# Fitting a minibinder to a charged, partly greasy helix

How do you grip a surface where aromatic and aliphatic side chains sit among arginines and lysines? Covering the nonpolar groups can pay, but burying a charge without a partner is costly, so a binder has to match shape and charge together. That is the problem posed by this target, a helicase-associated domain-containing protein from Roseburia.

Target sequence: MYRNPVREGENKMRLRRIKFWLSVFEMKLINLPSICFRKKKWIHYVKKLKQLIEEQNARGEPENRTIKMLQEQMEEWIYSERHLPKKERFFLNKLFLLLE

Starting minibinder, 82 residues: MKKEIVKKAWKDLEEWAEDYSPEYKEIFENLKIYILGLDGKKAPSFNTQIKLMEALGEALDKGLSAEELREAVEKIIEEAKQ

Computed backbone of the complex, before any changes:
């Protein structure tokens, strides 16, 4: 059954939705260490994540800090992944560019 | 690492679903016990945990009924037994 929209908390609920889906994104990243072999799935997931970030950015400044923090977390994964093979790091960097 | 990430995702889900229906809350509580292994039984695989989290998020995005959510969850759990 559909829940009623919470007009006064609309920005808060959008932030909570985005935080959840970014947490799922993190789970998927560590679940698929051979990222290069599942490129279509990763591109689809990154595009969905980018859509969520763009909805946040279109709604106002309060959610930008959280989105920036999550973008920085992804950047940290890409740049600190000394234990990942070169081709997976290269592919992750391409995914990060799609989010920009 | 995996356990902490799953716990974080569950906390984010609970915050998002805070105002949802009582029927959804019953389903969430049962899945919390299952996914996090709170009843002493073996938790499902990480891949199954991801599928269940995705189903919950999709139900909230689409506004599925509690019955539709229950059916989607049961299908995922049954497939995980294969």
């Amino acid at each position: 059954m559909y829940r009623n929209p919470v007009r006064e908390g609309e920005n808060k609920m959008r932030l909570r939705r985005i935080k959840f889906w970014l947490s799922v994104f993190e789970m998927k990243l560590i679940n698929l260490p051979s990222i290069c072999f599942r490129k279509k799935k990763w591109i689809h997931y990154v595009k969905k994540l980018k859509q969520l970030i763009e909805e946040q950015n279109a709604r106002g400044e309060p959610e930008n800090r959280t989105i920036k923090m999550l973008q920085e977390q992804m950047e940290e994964w890409i740049y600190s992944e000394r234990h990942l093979p070169k081709k997976e790091r290269f592919f992750l960097n391409k995914l990060f560019l799609l989010l920009e | 690492m995996k356990k902490e990430i799953v716990k974080k995702a569950w906390k984010d889900l609970e915050e998002w679903a805070e105002d949802y229906s009582p029927e959804y809350k019953e389903i969430f509580e049962n899945l919390k016990i299952y996914i996090l292994g709170l009843d002493g039984k073996k938790a499902p695989s990480f891949n199954t945990q991801i599928k269940l989290m995705e189903a919950l998020g999709e139900a909230l995005d689409k506004g599925l009924s509690a019955e539709e959510l229950r059916e989607a969850v049961e299908k995922i759990i049954e497939e995980a037994k294969q």

The minibinder meets the target mainly through its first and third helices. Each round changes the working design, meaning the best so far, and is compared with it. Nothing here is measured: the structures are predicted, and each change is judged by the computed quality of the interface.

## Round 1: Val6→Phe

Val6→Phe is predicted to be strongly deleterious. Valine, on the binder's first helix, only grazes target Met27, and with phenylalanine the complex has no reliable predicted arrangement. A light contact need not mean spare room, and the ring may be too bulky here. Valine stays.

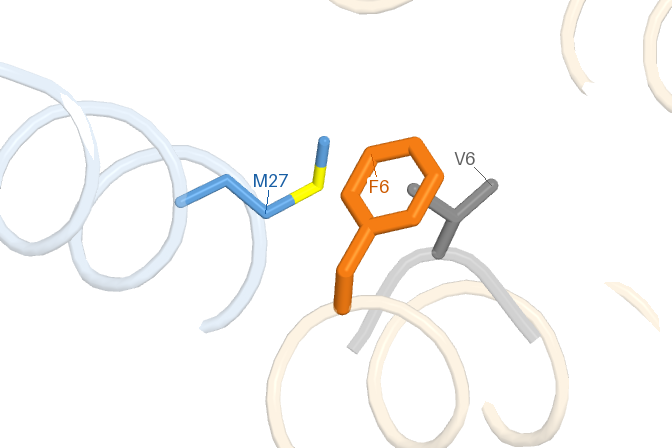
Val6→Phe beside target Met27, with the old side chain gray, the new one orange and target residues blue. Throughout, dashed lines are the polar contacts of just the one model drawn; the text counts only contacts that most of the models share.

## Round 2: Met53→Arg

With Met53→Arg, the modelled interaction gets much weaker. Methionine reaches from the third helix to target Phe20 and Met27, whereas the arginine variant cannot be placed with confidence. Pushing a charge into that nonpolar patch is the likely cost, and the change is dropped.

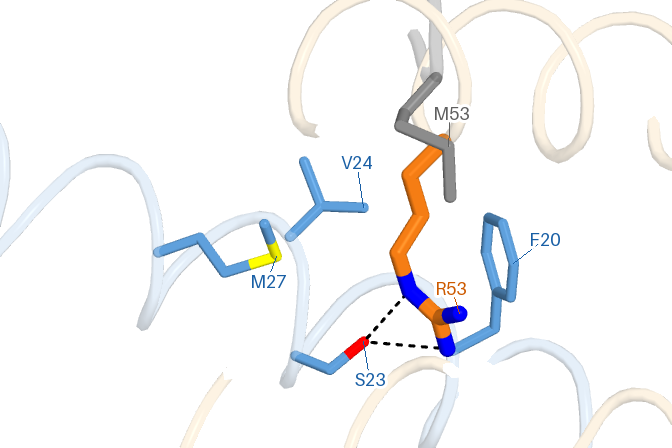
Met53→Arg with target Phe20, Ser23, Val24 and Met27.

## Round 3: Met53→Arg/Gly63→Gln

Met53→Arg/Gly63→Gln is predicted to diminish binding sharply. Binder Gly63 lies in a loop without any consistent target contact, and the binding geometry is again uncertain. Arginine alone was enough for a large loss, so all we learn about glutamine is that it offers no rescue. Neither is kept.

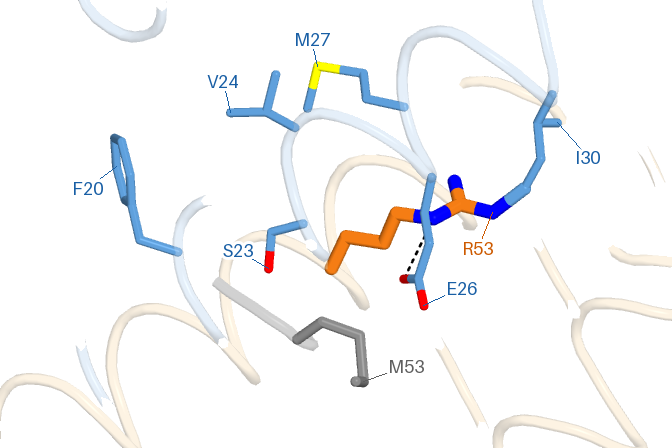
Met53→Arg in the double variant, with target Phe20, Met27 and their neighbors.

## Round 4: Ile5→Phe/Trp16→Asp

For Ile5→Phe/Trp16→Asp the predicted effect is positive, and this becomes the working design. Both positions are on the first helix. Phe5 lies against target Glu26, Met27 and Ile30, as isoleucine did, but offers a broader nonpolar face. Asp16 trades tryptophan's contacts with target Arg16, Arg17 and Phe20 for a salt bridge to that Arg16.

The binder also repositions: its Glu15 switches salt bridges from target Lys19 to Arg16, and its Glu58 pairs with target Lys94. This round cannot divide the credit between the two changes.

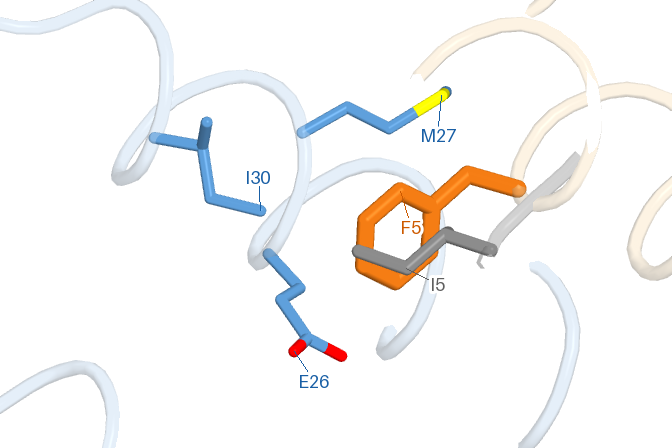
Ile5→Phe against target Glu26, Met27 and Ile30.

## Round 5: Gly57→Pro

Gly57→Pro is predicted to be very harmful. This third-helix glycine just brushes target Phe20 and Trp21, and the proline variant has no dependable docking. Proline adds bulk and lacks the backbone NH that a helix needs, so crowding or distortion could be responsible. Glycine remains.

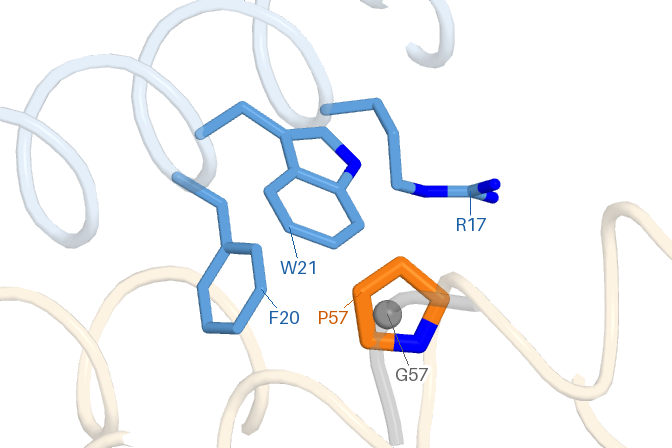
Gly57→Pro overlaid on the earlier pose, near target Arg17, Phe20 and Trp21.

## Round 6: Asp61→Met

The modelled interaction weakens greatly with Asp61→Met. From the third helix, aspartate forms salt bridges with target Arg17 and Lys94 and a hydrogen bond to target Trp21. Methionine rests against target Arg17 and Leu98 but makes none of those polar links. Nonpolar contact seems a poor substitute for the carboxylate, which is retained.

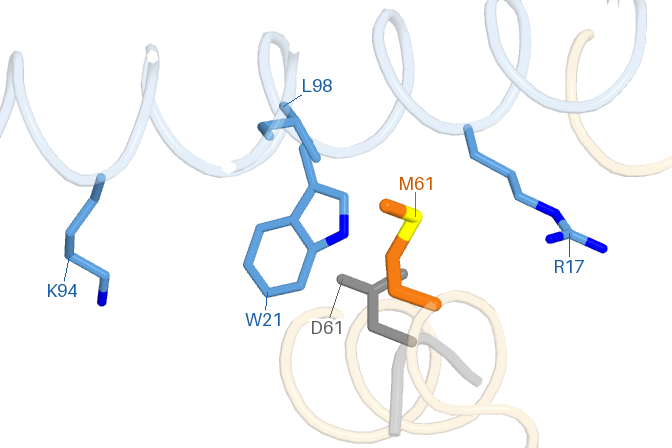
Asp61→Met among target Arg17, Trp21, Lys94 and Leu98.

## Round 7: Asp61→Ala

Asp61→Ala also has a large negative predicted effect. It removes the same polar network, this time leaving the binder's placement unresolved. Since a small and a large nonpolar replacement both lose, the missing carboxylate is a better explanation than size. Aspartate stays.

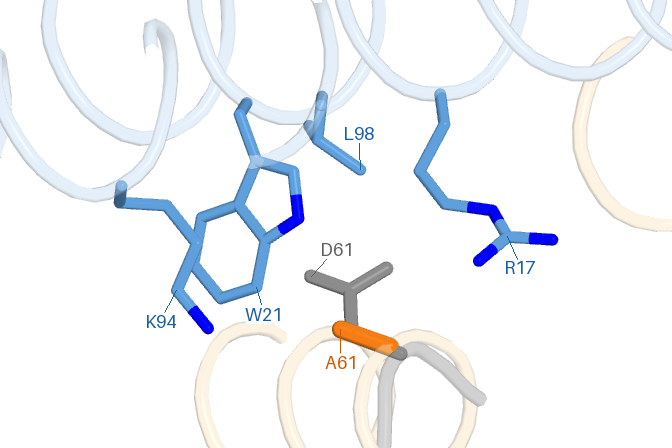
Asp61→Ala overlaid on the earlier pose, with target Arg17, Trp21, Lys94 and Leu98.

## Round 8: Met53→Lys/Glu54→Gln

Predicted binding falls steeply with Met53→Lys/Glu54→Gln, and no convincing complex emerges. Lysine puts a charge where methionine met target Phe20 and Met27. Next along the helix, Glu54 had touched target Trp21 and formed a salt bridge with target Lys28, which neutral glutamine cannot reproduce. Either change could be to blame, and both are discarded.

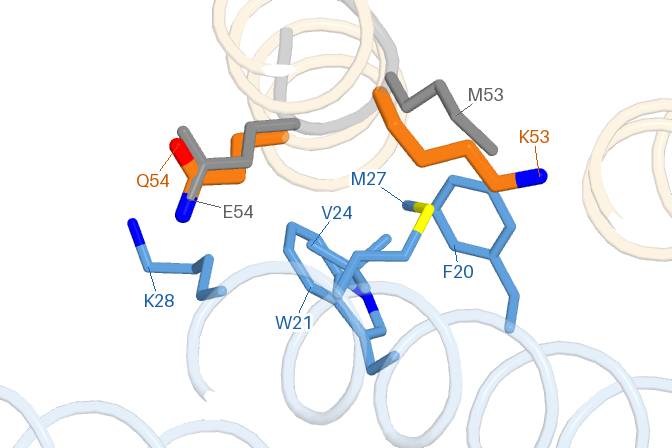
Met53→Lys/Glu54→Gln overlaid on the earlier pose, facing target Phe20, Trp21, Val24, Met27 and Lys28.

## Round 9: Asp12→Gln/Glu54→Asn

Asp12→Gln/Glu54→Asn is predicted to be highly deleterious. In the working design, first-helix Asp12 pairs with target Lys19 and Glu54 with target Lys28. With amides in their place, the model finds no clear binding mode. Losing acids opposite a basic surface is a plausible cause, though their separate contributions are unknown. Both acids remain.

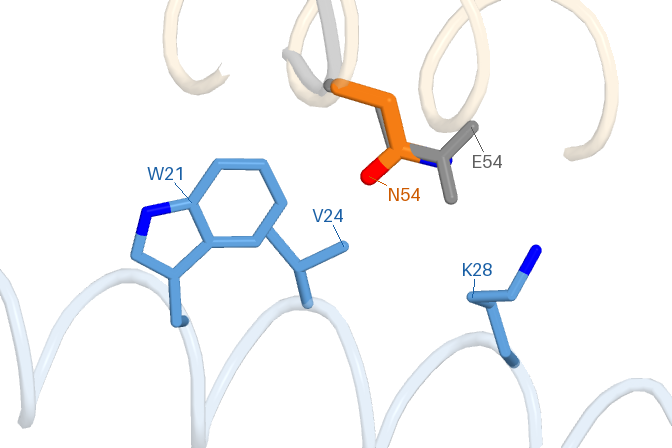
Glu54→Asn from the double variant, overlaid on the earlier pose near target Trp21, Val24 and Lys28.

## Round 10: Phe46→Ile

Phe46→Ile makes the modelled interaction far weaker. The ring, on the third helix, lies against target Met27 and Asn31, while the isoleucine variant's position on the target is uncertain. Hydrophobicity alone is apparently insufficient, perhaps because a shorter, branched side chain cannot cover the same surface. Phenylalanine is kept.

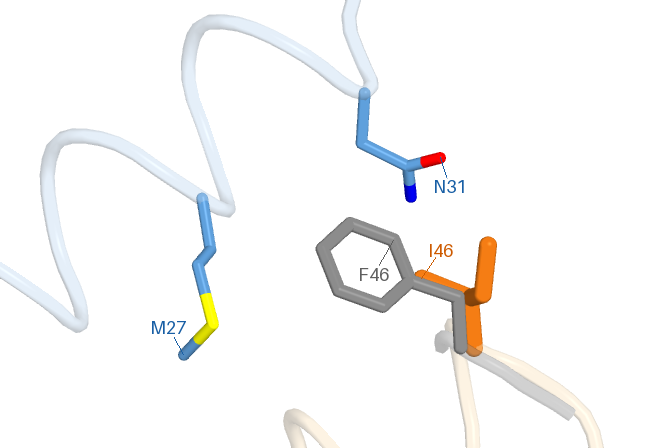
Phe46→Ile overlaid on the earlier pose, beside target Met27 and Asn31.

## Round 11: Asp16→His/Gly57→Ser

The predicted effect of Asp16→His/Gly57→Ser is strongly negative, with no trustworthy geometry to inspect. Histidine removes the charge that paired with target Arg16, and serine adds a side chain where glycine sat close to target Phe20 and Trp21. The two effects cannot be separated here, and the working design stands.

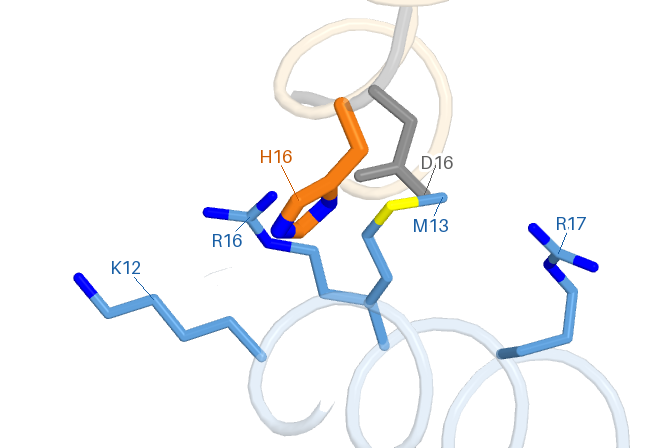
Asp16→His from the double variant, overlaid on the earlier pose with target Lys12, Met13, Arg16 and Arg17.

## Round 12: Val6→Leu/Gly57→Phe

Val6→Leu/Gly57→Phe is predicted to be severely harmful, and the docking is left in doubt. Binder Val6 now rests on target Met27, while Gly57 still skims target Phe20 and Trp21. Both replacements add volume, so either might hold the helices off the target. Neither is carried forward.

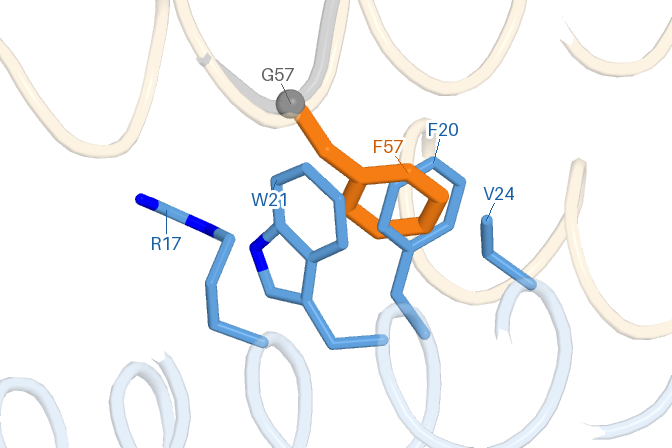
Gly57→Phe from the double variant, overlaid on the earlier pose among target Arg17, Phe20, Trp21 and Val24.

## Round 13: Gly57→Ala

Gly57→Ala is predicted to reduce binding greatly, again without a well-defined complex. Alanine adds only a methyl group and normally suits a helix better than glycine. The simplest inference, consistent with the proline, serine and phenylalanine variants, is that target Phe20 and Trp21 leave no room for a side chain. Glycine stays.

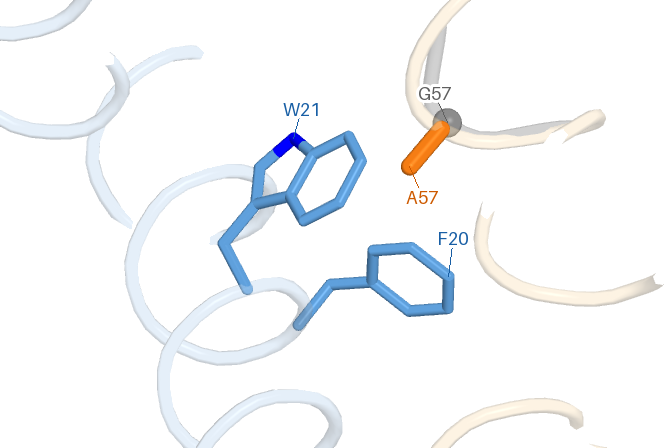
Gly57→Ala overlaid on the earlier pose, next to target Phe20 and Trp21.

## Round 14: Asp16→Trp

Asp16→Trp is predicted to boost binding substantially, giving a new working design. The salt bridge to target Arg16 goes, and the restored indole lies against target Arg16, Arg17 and Phe20. A broad aromatic ring suits arginine's long aliphatic stem and flat charged end, as well as a neighboring phenyl ring.

As the binder resettles, its Lys8 pairs with target Glu26, its Ala9 meets target Ser23 and its Asp12 meets target Phe20, while its Glu15 side chain lets go of target Arg16. In hindsight, the gain in round 4 probably came from Phe5, despite the aspartate.

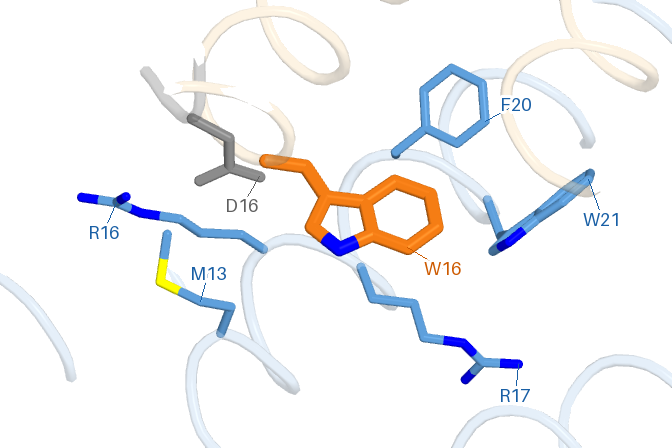
Asp16→Trp with target Met13, Arg16, Arg17, Phe20 and Trp21, the old binder overlaid on the new pose.

## Round 15: Ala9→Met/Glu15→Ala

With Ala9→Met/Glu15→Ala on the first helix, the modelled interaction becomes much weaker. Methionine extends alanine's contact with target Ser23 to Val24 and Met27. Ala15 keeps the backbone hydrogen bond to target Arg16 and leans against that residue, but the salt bridge to target Lys19 is gone.

Elsewhere, binder Glu54 gains contact with target Val24, while binder Val6 and Met53 both lose target Met27. The new methionine may displace useful packing, or the lost charge may matter more. The pair is rejected.

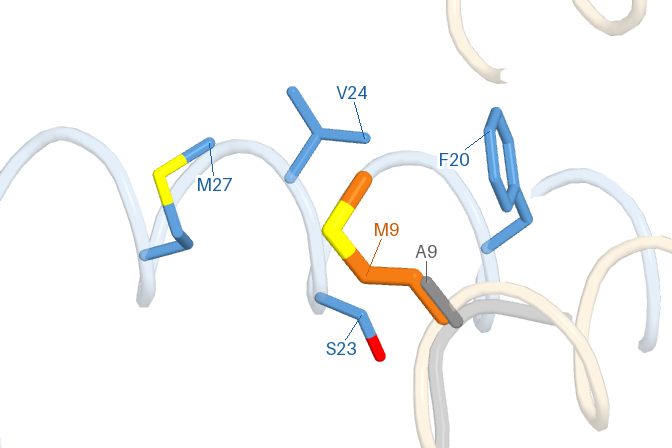
Ala9→Met near target Phe20, Ser23, Val24 and Met27, the old binder overlaid on the new pose.

## Round 16: Phe5→Ile/Glu29→Lys

Phe5→Ile/Glu29→Lys is predicted to be strongly deleterious. Phenylalanine had touched target Glu26, Ile30 and Lys47, and isoleucine swaps that Lys47 contact for Met27. The binder moves, losing the links from its Lys8 to target Glu26 and its Ala9 to target Ser23.

Position 29, on the second helix, has no persistent target contact with either residue. That points toward the missing ring, although an indirect effect of the charge reversal cannot be excluded. Neither change is kept.

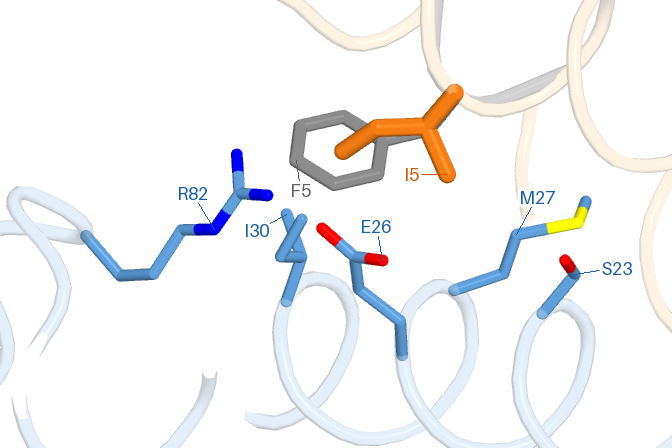
Phe5→Ile near target Glu26, Met27 and Ile30, the old binder overlaid on the new pose.

## Round 17: Glu15→His

Glu15→His has a large negative predicted effect. Glutamate made a backbone hydrogen bond to target Arg16 and a salt bridge to target Lys19, whereas the histidine variant has no secure placement. As with alanine in round 15, the negative charge is missing, suggesting that it matters. Glutamate is retained.

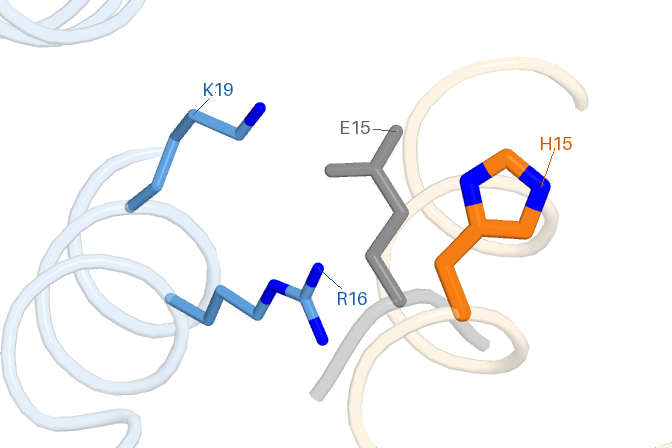
Glu15→His overlaid on the earlier pose, beside target Arg16 and Lys19.

## The resulting design

The best design overall comes from round 14: MKKEFVKKAWKDLEEWAEDYSPEYKEIFENLKIYILGLDGKKAPSFNTQIKLMEALGEALDKGLSAEELREAVEKIIEEAKQ

Its interface is confidently modelled, and its predicted binding is much stronger than that of the starting design. Because Trp16 was removed and then restored, the only net change is Ile5→Phe, which therefore accounts for the predicted gain.

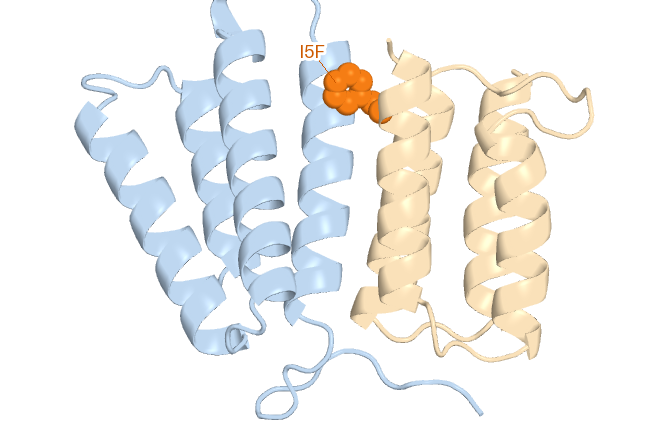
The final complex, with the target pale blue, the binder pale orange and the Ile5→Phe side chain as orange spheres.

## What this target wants from a binder

The predictions favor a close-fitting nonpolar core. Aromatic side chains suit binder position 5 against target Glu26, Ile30 and Lys47, position 16 against target Arg16, Arg17 and Phe20, and position 46 against target Met27, Ile30 and Asn31. Uncharged Met53 covers target Phe20 and Met27. Binder Leu13 and Ile50 add to this core, though neither was varied.

Around it, the predictions favor acids facing the target's basic residues. The clearest cases are binder Asp61, with target Arg17 and Trp21, and binder Glu15, with target Lys19. Binder Asp12 pairs with target Lys19 and Lys50, and binder Glu54 with target Lys28, but these two were only changed in combinations.

The predicted liabilities are a positive charge at binder position 53, any side chain at 57, and extra bulk at 6 and possibly 9. They also argue against choosing an acid simply because an arginine is nearby: at binder position 16, tryptophan fares far better than a salt-bridging aspartate.